A review of antibody Fv variants against CDAN1-interacting nuclease 1

The target is CDAN1-interacting nuclease 1 from a Euryarchaeota archaeon, possibly a single domain of it. The site is a highly charged helix with its neighboring strand and loops.

Target sequence: MLCDYFEGEGVRFRRQEELLAEQQKEHGRPISTPDLLMIDLVEINGVPISWIDAKHFYGANLSFPRKKTKKQVGRYVDEWGTGAVVYRHGFCAGLKVGGALLLDSSPLDLSKLIQD

Starting Fv: VH: DVQLQESGPSLVKPSQTLSLTCSVTGDSITSGAWSWIRKFPGNRLEYMGYVNISGETYYNPSLKSRISITRDTSKNQYYLDLNSVTTEDTATYYCANLSSDYWGQGTLVTVSA VL: DIVLTQSPATLSVTPGNSVSLSCRASQSVSSSLHWYQQKSHESPRLLIKYTSFRASGIPSRFRGRGRGTRFRLSINSVETEDFGMYFCQQSFDQIDTFGGGTKLEIK

Modelled complex:
Amino acid sequence: MLCDYFEGEGVRFRRQEELLAEQQKEHGRPISTPDLLMIDLVEINGVPISWIDAKHFYGANLSFPRKKTKKQVGRYVDEWGTGAVVYRHGFCAGLKVGGALLLDSSPLDLSKLIQD
Amino acid sequence: DVQLQESGPSLVKPSQTLSLTCSVTGDSITSGAWSWIRKFPGNRLEYMGYVNISGETYYNPSLKSRISITRDTSKNQYYLDLNSVTTEDTATYYCANLSSDYWGQGTLVTVSA
Amino acid sequence: DIVLTQSPATLSVTPGNSVSLSCRASQSVSSSLHWYQQKSHESPRLLIKYTSFRASGIPSRFRGRGRGTRFRLSINSVETEDFGMYFCQQSFDQIDTFGGGTKLEIK
């Protein structure tokens, strides 16, 4: 799992369940709840990442799925900046979602900006 | 610079309503969740309830029939009403925004005949 | 209600020695467990938020760890200014709860 991976790398982050609880209390509903919200500064493939969200569906370049993902990502970017979307089943070559690094389940090139 | 200040009576008779005001300066009360917390003699803390960004309120179940929290966004104040008090409600009352670590100085309220 | 049980109720320590305070939750609070210090006649002061993150201005001798139901606050090389009450607090449930506190006192 992504949480176990980052924990094993010594990266600090907040989990979705914590974000859900906090936002339910403050807003009465969830608003922006990525799977992970990074506390340590992290780069993935050279890109600074503040949050990660995993998708269990194929990243097709179809109007409805793309629009839904862009809206979700837009909320996360407005709140925390650039993040990553992990498509566990891959995504098509033409898919783009502004403000997000798109990843599949391939090995990651991970670094921490704190080292710099 | 955010400051929270409790105000209200320091002495309340049993069966009356305890009413407190929290005045907030330096931040808008619509920007977060604002709580009432009390400390009993013997150093026990109790979370009483809060009002959230949207004005929704949530109360400790042990107080639910007696507690009311309201706010006035034009005055940037929020309020505690605790009905039918007994001597067991004697405590130091704090207003707070816990997520931002803002606390008032606390006000001791004694319930006594 | 999520009950937080702190132990011990009182810790006597000579300045310069280290201590560890325990907080146990009756059900999981994930990492939404925070530690406060309260000295006589003062408002509580946040020390550690979300299990392990020191609040602004908190010395590095304060460290938190845990997850789920078992949490600890460590104070390395206790200083005279550290004596007072320590409370854990959970924010995972709709209504927060506090532990019963640990009094840290000079030996």
């Amino acid at each position: 799992m992504l949480c176990d991976y980052f924990e094993g790398e010594g990266v600090r982050f907040r989990r979705q369940e914590e974000l859900l609880a906090e936002q339910q209390k403050e807003h009465g509903r969830p608003i922006s709840t990525p799977d992970l919200l990074m506390i340590d500064l992290v780069e993935i493939n050279g890109v600074p990442i503040s949050w990660i969200d995993a998708k269990h569906f194929y990243g097709a370049n179809l109007s409805f799925p793309r629009k839904k993902t862009k809206k979700q990502v837009g909320r996360y970017v407005d709140e925390w900046g650039t993040g990553a979307v992990v498509y566990r089943h891959g995504f098509c070559a033409g898919l783009k979602v502004g403000g997000a690094l798109l990843l599949d389940s391939s090995p990651l090139d991970l670094s921490k900006l704190i080292q710099d | 610079d955010v400051q929270l200040q409790e105000s209200g009576p320091s002495l309340v008779k049993p069966s009356q309503t305890l009413s407190l005001t929290c005045s907030v300066t330096g931040d808008s009360i619509t920007s977060g969740a604002w709580s009432w917390i009390r400390k009993f003699p013997g150093n026990r803390l109790e979370y009483m309830g809060y009002v959230n960004i949207s004005g929704e309120t949530y109360y400790n179940p042990s107080l639910k029939s007696r507690i009311s929290i309201t706010r006035d966004t034009s005055k940037n104040q929020y309020y505690l009403d605790l009905n039918s008090v007994t001597t067991e409600d004697t405590a130091t009352y704090y207003c707070a925004n816990l997520s931002s670590d803002y606390w008032g100085q606390g006000t001791l309220v004694t319930v006594s005949a | 209600d999520i009950v937080l049980t702190q132990s011990p109720a009182t810790l006597s320590v000579t300045p310069g020695n280290s201590v560890s305070l325990s907080c146990r939750a009756s059900q999981s609070v994930s990492s939404s467990l925070h530690w406060y210090q309260q000295k006589s006649h003062e408002s509580p002061r946040l020390l550690i938020k979300y299990t392990s993150f020191r609040a602004s201005g908190i010395p590095s001798r304060f460290r938190g760890r845990g997850r789920g139901t078992r949490f600890r606050l460590s104070i390395n090389s206790v200083e005279t200014e550290d004596f007072g009450m320590y409370f854990c607090q959970q924010s995972f449930d709709q209504i927060d709860t506090f532990g019963g506190g640990t009094k840290l006192e000079i030996k």

HC and LC mark the binder's heavy and light chains; residues with neither label are the target's. Numbering runs sequentially along each chain and follows no antibody scheme. All structures and binding changes here are computed, and none has been checked by measurement.

The starting design is the first lead. Its HC CDR2 meets target Lys25 to His27, LC CDR3 surrounds Lys25, LC CDR1 meets Glu17 and Glu18, and LC CDR2 reaches Arg12, Arg14, Glu22 and Ile39.

Variant 1. In our computational screen, HC p.Asn52Tyr + p.Glu56Asn is predicted to weaken binding greatly. In the current lead, HC Asn52 hydrogen-bonds to the target Lys25 backbone and lies against Glu26, while HC Glu56 grazes His27 and Gly28. The variant has no reliable pose. Losing the amide's bond may matter, but the two edits cannot be separated.

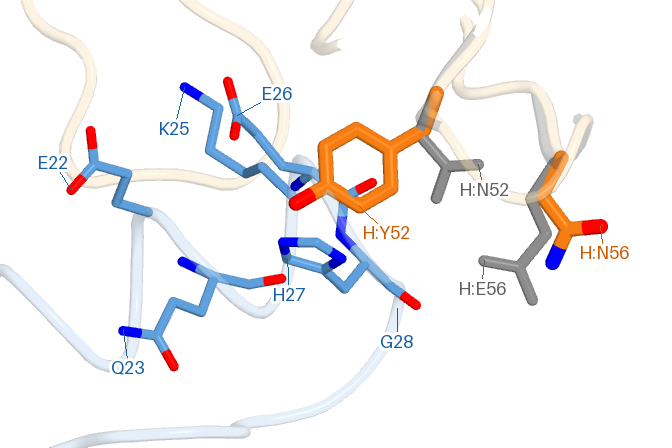
HC p.Asn52Tyr + p.Glu56Asn overlaid on the earlier pose near target Lys25 to Gly28, with old side chains gray, new ones orange and target residues blue. In every panel, a dashed line is a polar contact in that particular model; the discussion ignores those that don't recur across predictions.

Variant 2. With LC p.Ser32His, the modelled bond with the target is far weaker than in the current lead. LC Ser32, in CDR1, only brushes target Glu18, and with histidine the complex cannot be placed confidently. A ring may need more room than this position offers.

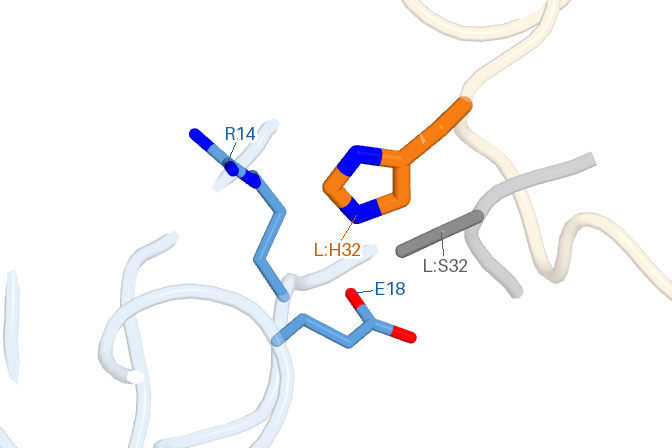
LC p.Ser32His near target Arg14 and Glu18.

Variant 3. Upon HC p.Asn52Trp + p.Glu56His + p.Tyr58Ser + LC p.Ser32Lys, the complex is predicted to form much less readily. No dependable pose emerges. HC Tyr58 has no steady contact to lose, but the variant again removes the HC Asn52 amide and enlarges LC Ser32, either of which could be costly.

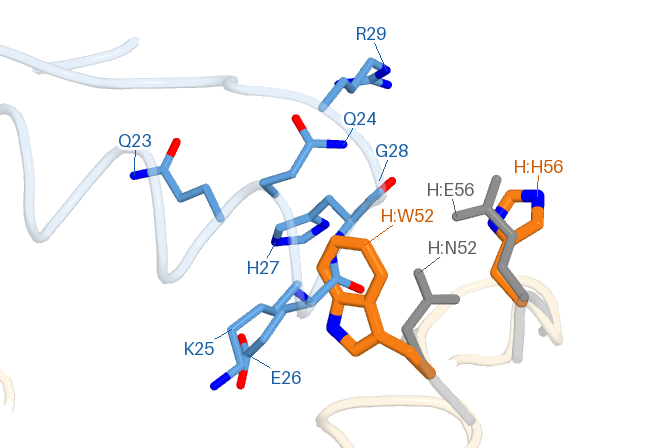
HC p.Asn52Trp + p.Glu56His overlaid on the earlier pose near target Gln23 to Arg29.

Variant 4. For HC p.Tyr50Asp, the prediction is strongly unfavorable. HC Tyr50, in CDR2, rests against target Lys25, and the variant's pose is uncertain. Although aspartate could in principle pair with lysine, the long lysine side chain seems better served here by an aromatic surface.

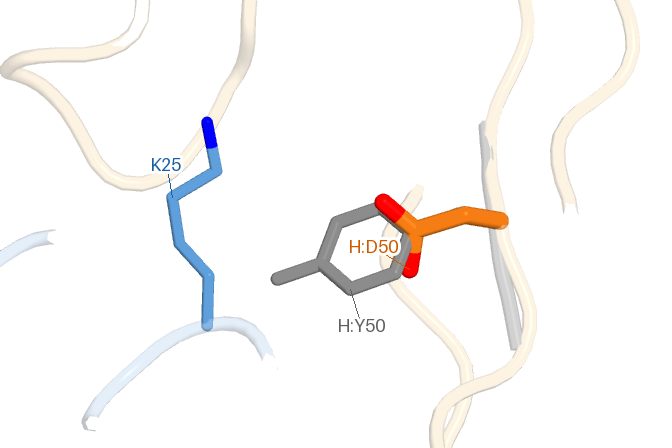
HC p.Tyr50Asp overlaid on the earlier pose beside target Lys25.

Variant 5. LC p.Ser32Tyr + p.Phe53Gln is predicted to weaken binding sharply. LC Phe53, in CDR2, covers target Arg12 and Ile39 in the current lead; the variant gives no trustworthy pose. Crowding at LC position 32 would fit the histidine result, though loss of the phenyl ring may contribute.

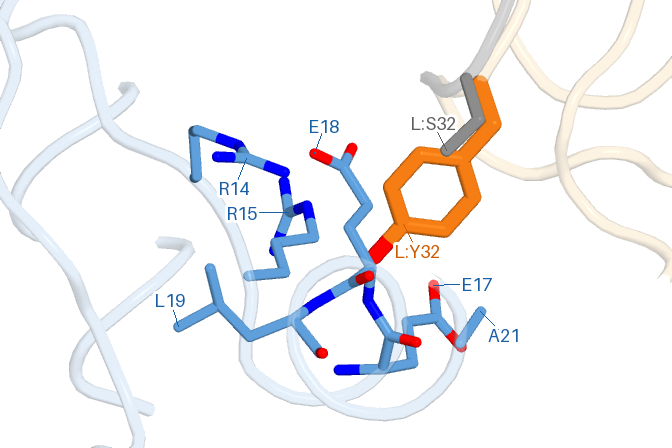
LC p.Ser32Tyr overlaid on the earlier pose near target Arg14, Glu17, Glu18 and Ala21.

Variant 6. With HC p.Ser99Lys, the computed bond with the target is far stronger. HC Ser99, in CDR3, scarcely reaches target Glu26, whereas lysine lies along Glu22 and Glu26 and forms salt bridges with both. Length and positive charge plausibly suit these glutamates, one helical turn apart. This becomes the current lead.

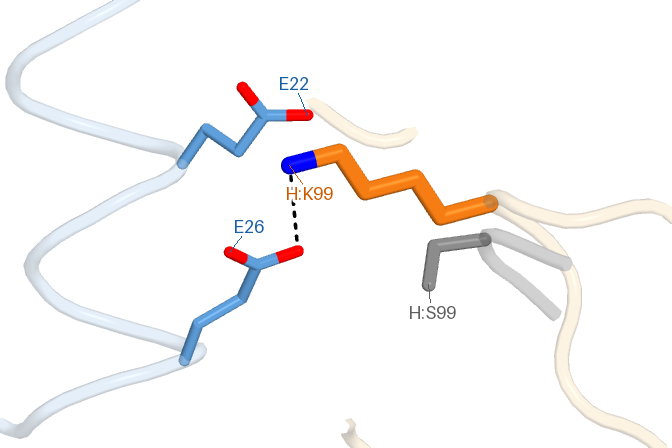
HC p.Ser99Lys with target Glu22 and Glu26.

Variant 7. Upon HC p.Glu56Asn + LC p.Ser52Asn + p.Ser91Asn + p.Asp96Phe, the complex is expected to form far less readily. In the current lead, the LC Ser52 backbone bonds to target Arg12, the LC Ser91 backbone bonds to Lys25, and LC Asp96 forms a salt bridge with Lys25. No credible pose remains. Removing the lysine's countercharge is a likely cause, though it is not isolated.

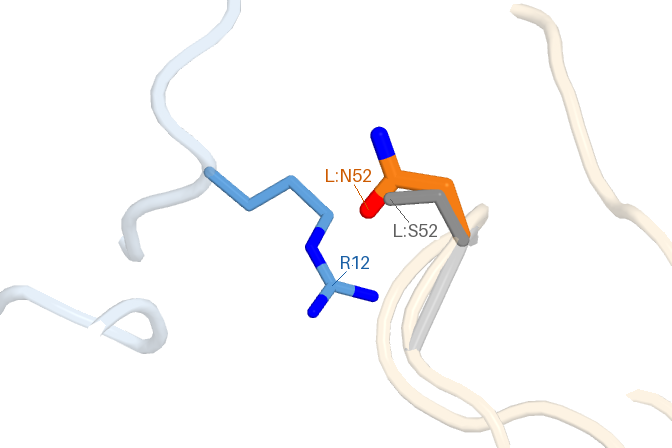
LC p.Ser52Asn overlaid on the earlier pose beside target Arg12.

Variant 8. For HC p.Ile53Ser + p.Glu56Gln + p.Thr57Ile + LC p.Asp93Gly, the prediction is favorable. HC Ser53 keeps isoleucine's backbone pairing with target Glu26 and adds hydrogen bonds to the Glu26 backbone and His27, as a small hydroxyl can at a helix end. HC Gln56 grazes the target, HC Ile57 makes no steady contact, and LC Gly93 retains the backbone bond to Lys25. HC Ala33 gains contact with Glu26, while HC Lys99 loses both salt bridges. The new bonds may help, as may shedding two negative charges near an acidic helix, but credit belongs to the set. All four edits enter the current lead.

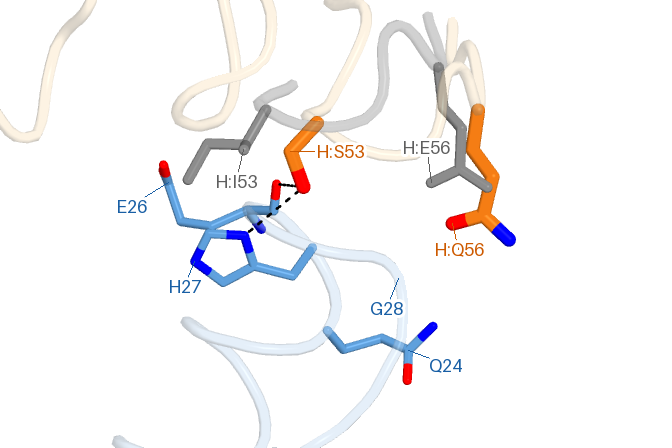
HC p.Ile53Ser + p.Glu56Gln near target Gln24, Glu26, His27 and Gly28.

Variant 9. LC p.Ser52Phe is predicted to leave binding about unchanged. Serine's backbone bond to target Arg12 gives way to ring contact with Arg12 and Ile39, while LC Tyr50 loses contact with Glu18 and LC Arg67 with Arg15. Gains and losses appear to cancel, and the current lead stands.

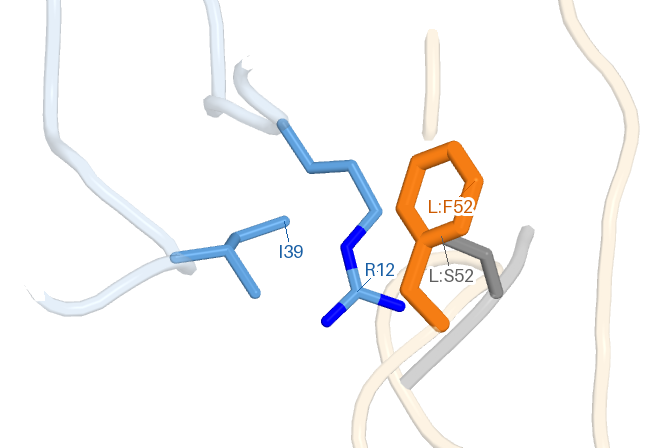
LC p.Ser52Phe with target Arg12 and Ile39.

Variant 10. With LC p.Ser31Val + p.Ser32Val + p.Phe53Glu + p.Gln94Asn, the modelled bond is weaker than in the current lead. Both valines touch target Glu18, but the hydrogen bond from LC Ser31 is gone. LC Glu53 trades contact with Ile39 for a salt bridge to Arg14, and LC Asn94 loses a faint contact with Lys25. HC Lys99 regains its bridge to Glu22, yet backbone bonds from LC Ser52 and LC Ser91 disappear. The added salt bridges apparently do not repay the losses.

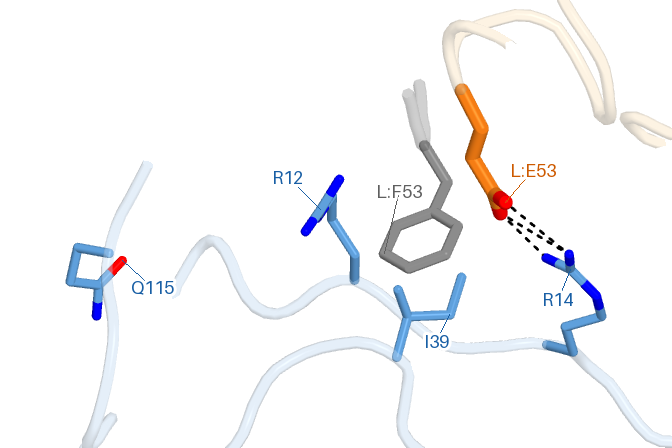
LC p.Phe53Glu near target Arg12, Arg14 and Ile39.

Variant 11. Upon HC p.Ser54Glu, the complex is predicted to form about as readily. HC Ser54 hydrogen-bonds to the target His27 backbone; glutamate only skims that residue, and HC Ser53 also loses its packing there. These losses do not explain the even result. The edit is not kept.

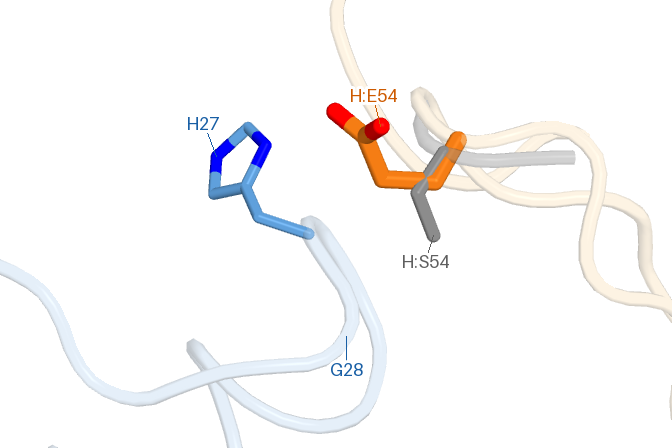
HC p.Ser54Glu near target His27 and Gly28.

Variant 12. For LC p.Ser52Phe + p.Phe53Ser, the computed effect is favorable. LC Phe52 covers target Arg12 and Ile39, while LC Ser53 largely gives up the old ring's contact with Ile39. LC Tyr50 shifts its packing from Glu18 to Glu22, and LC Ser30 moves its hydrogen bond from Glu17 to Glu18. Since LC p.Ser52Phe alone is neutral, the serine makes the difference in this setting, perhaps because one ring fits the patch better than two. This becomes the current lead.

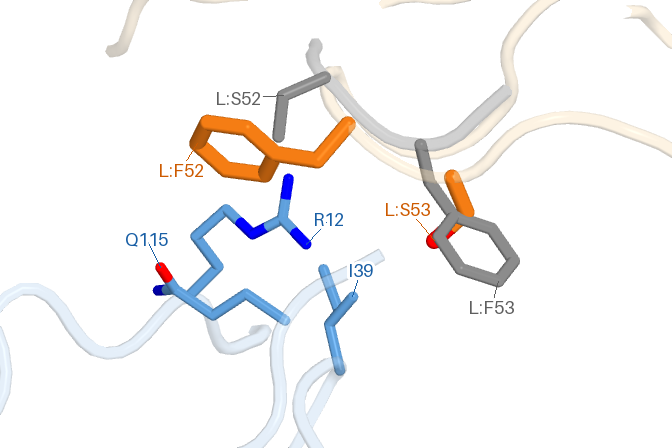
LC p.Ser52Phe + p.Phe53Ser near target Arg12 and Ile39.

Variant 13. LC p.Phe52Trp is predicted to have little effect on binding. Tryptophan lies against target Arg12 and Ile39 just as phenylalanine does, so the larger ring seems tolerated without adding anything. Phenylalanine stays.

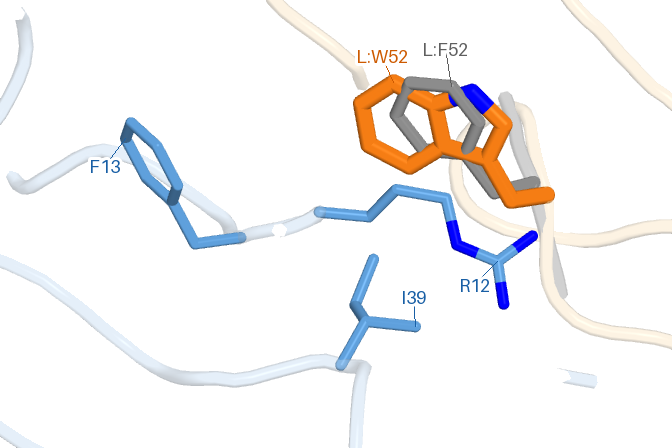
LC p.Phe52Trp near target Arg12, Phe13 and Ile39.

Variant 14. With HC p.Lys99Gln + LC p.Ser31Val + p.Phe52Asn + p.Ser53Arg, the predicted bond is far weaker than in the current lead. HC Gln99 touches target Glu26 but no longer Glu22. LC Val31 loses the hydrogen bonds to Glu18 and sits against Arg14 and Ile39, suggesting a shifted pose. LC Asn52 exchanges the ring's contacts for a bond to Asp40, LC Arg53 bonds to the Met38 and Ile39 backbone, and LC Arg54 loses its salt bridge to Asp116. The new loop contacts seem a poor substitute for the hold on the helix, though no single edit can be blamed.

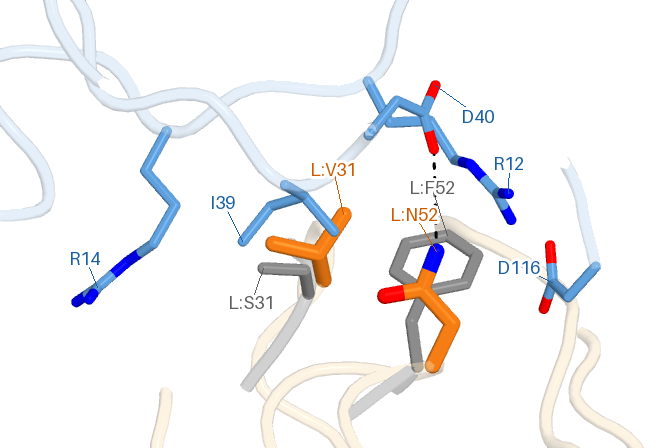
LC p.Ser31Val + p.Phe52Asn near target Arg12, Arg14, Ile39 and Asp40, with the old binder overlaid on the new pose.

Variant 15. Upon HC p.Asn52Tyr, the complex is expected to form less readily. Tyrosine lies against target Lys25 and Glu26 but lacks asparagine's bond to the Lys25 backbone. HC Ala33 loses Glu26 and HC Tyr50 loses Lys25, although HC Lys99 regains a salt bridge to Glu26. The ring probably disturbs its neighbors, which fits the earlier variants with aromatics here. The edit is not kept.

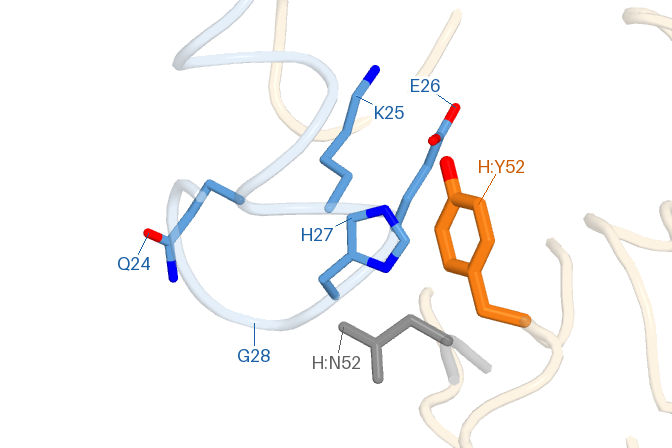
HC p.Asn52Tyr near target Gln24 to Gly28.

The best design is variant 12, which has a confidently modelled interface and is predicted to bind far better than the start. It carries HC p.Ile53Ser + p.Glu56Gln + p.Thr57Ile + p.Ser99Lys and LC p.Ser52Phe + p.Phe53Ser + p.Asp93Gly.

Final Fv: VH: DVQLQESGPSLVKPSQTLSLTCSVTGDSITSGAWSWIRKFPGNRLEYMGYVNSSGQIYYNPSLKSRISITRDTSKNQYYLDLNSVTTEDTATYYCANLKSDYWGQGTLVTVSA VL: DIVLTQSPATLSVTPGNSVSLSCRASQSVSSSLHWYQQKSHESPRLLIKYTFSRASGIPSRFRGRGRGTRFRLSINSVETEDFGMYFCQQSFGQIDTFGGGTKLEIK

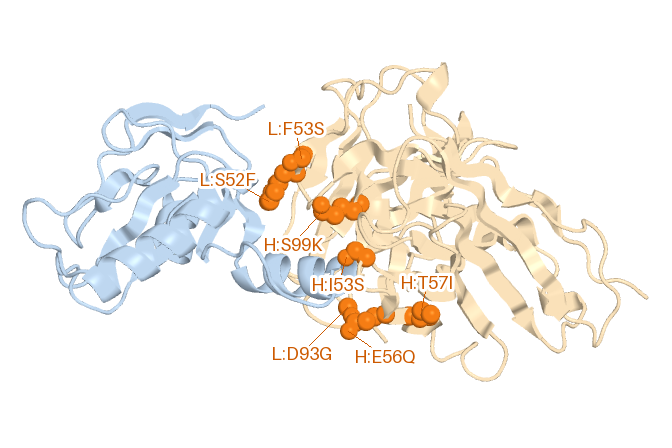
The final complex, with the target pale blue, the binder pale orange and side chains that differ from the start as orange spheres.

The predictions favor a binder that encloses target Lys25, with an aromatic at HC Tyr50, an acid at LC Asp96 and backbone bonds from LC Ser91 and LC Gly93. They favor small polar residues at HC Asn52 and HC Ser53 for the helix end, and a long basic side chain at HC Lys99 along Glu22 and Glu26, even though its salt bridges come and go. Target Glu18 appears to suit the serines at LC positions 30 to 32, while Arg12 and Ile39 suit one aromatic at LC position 52 with a small neighbor at 53.

The predictions argue against bulk at LC position 32, aromatics at HC position 52 and aspartate at HC position 50. Valine at LC position 31 and removal of LC Asp96 also look risky, though both are tested only in combination. An extra salt bridge does not appear to justify giving up hydrogen bonds and packing along the helix.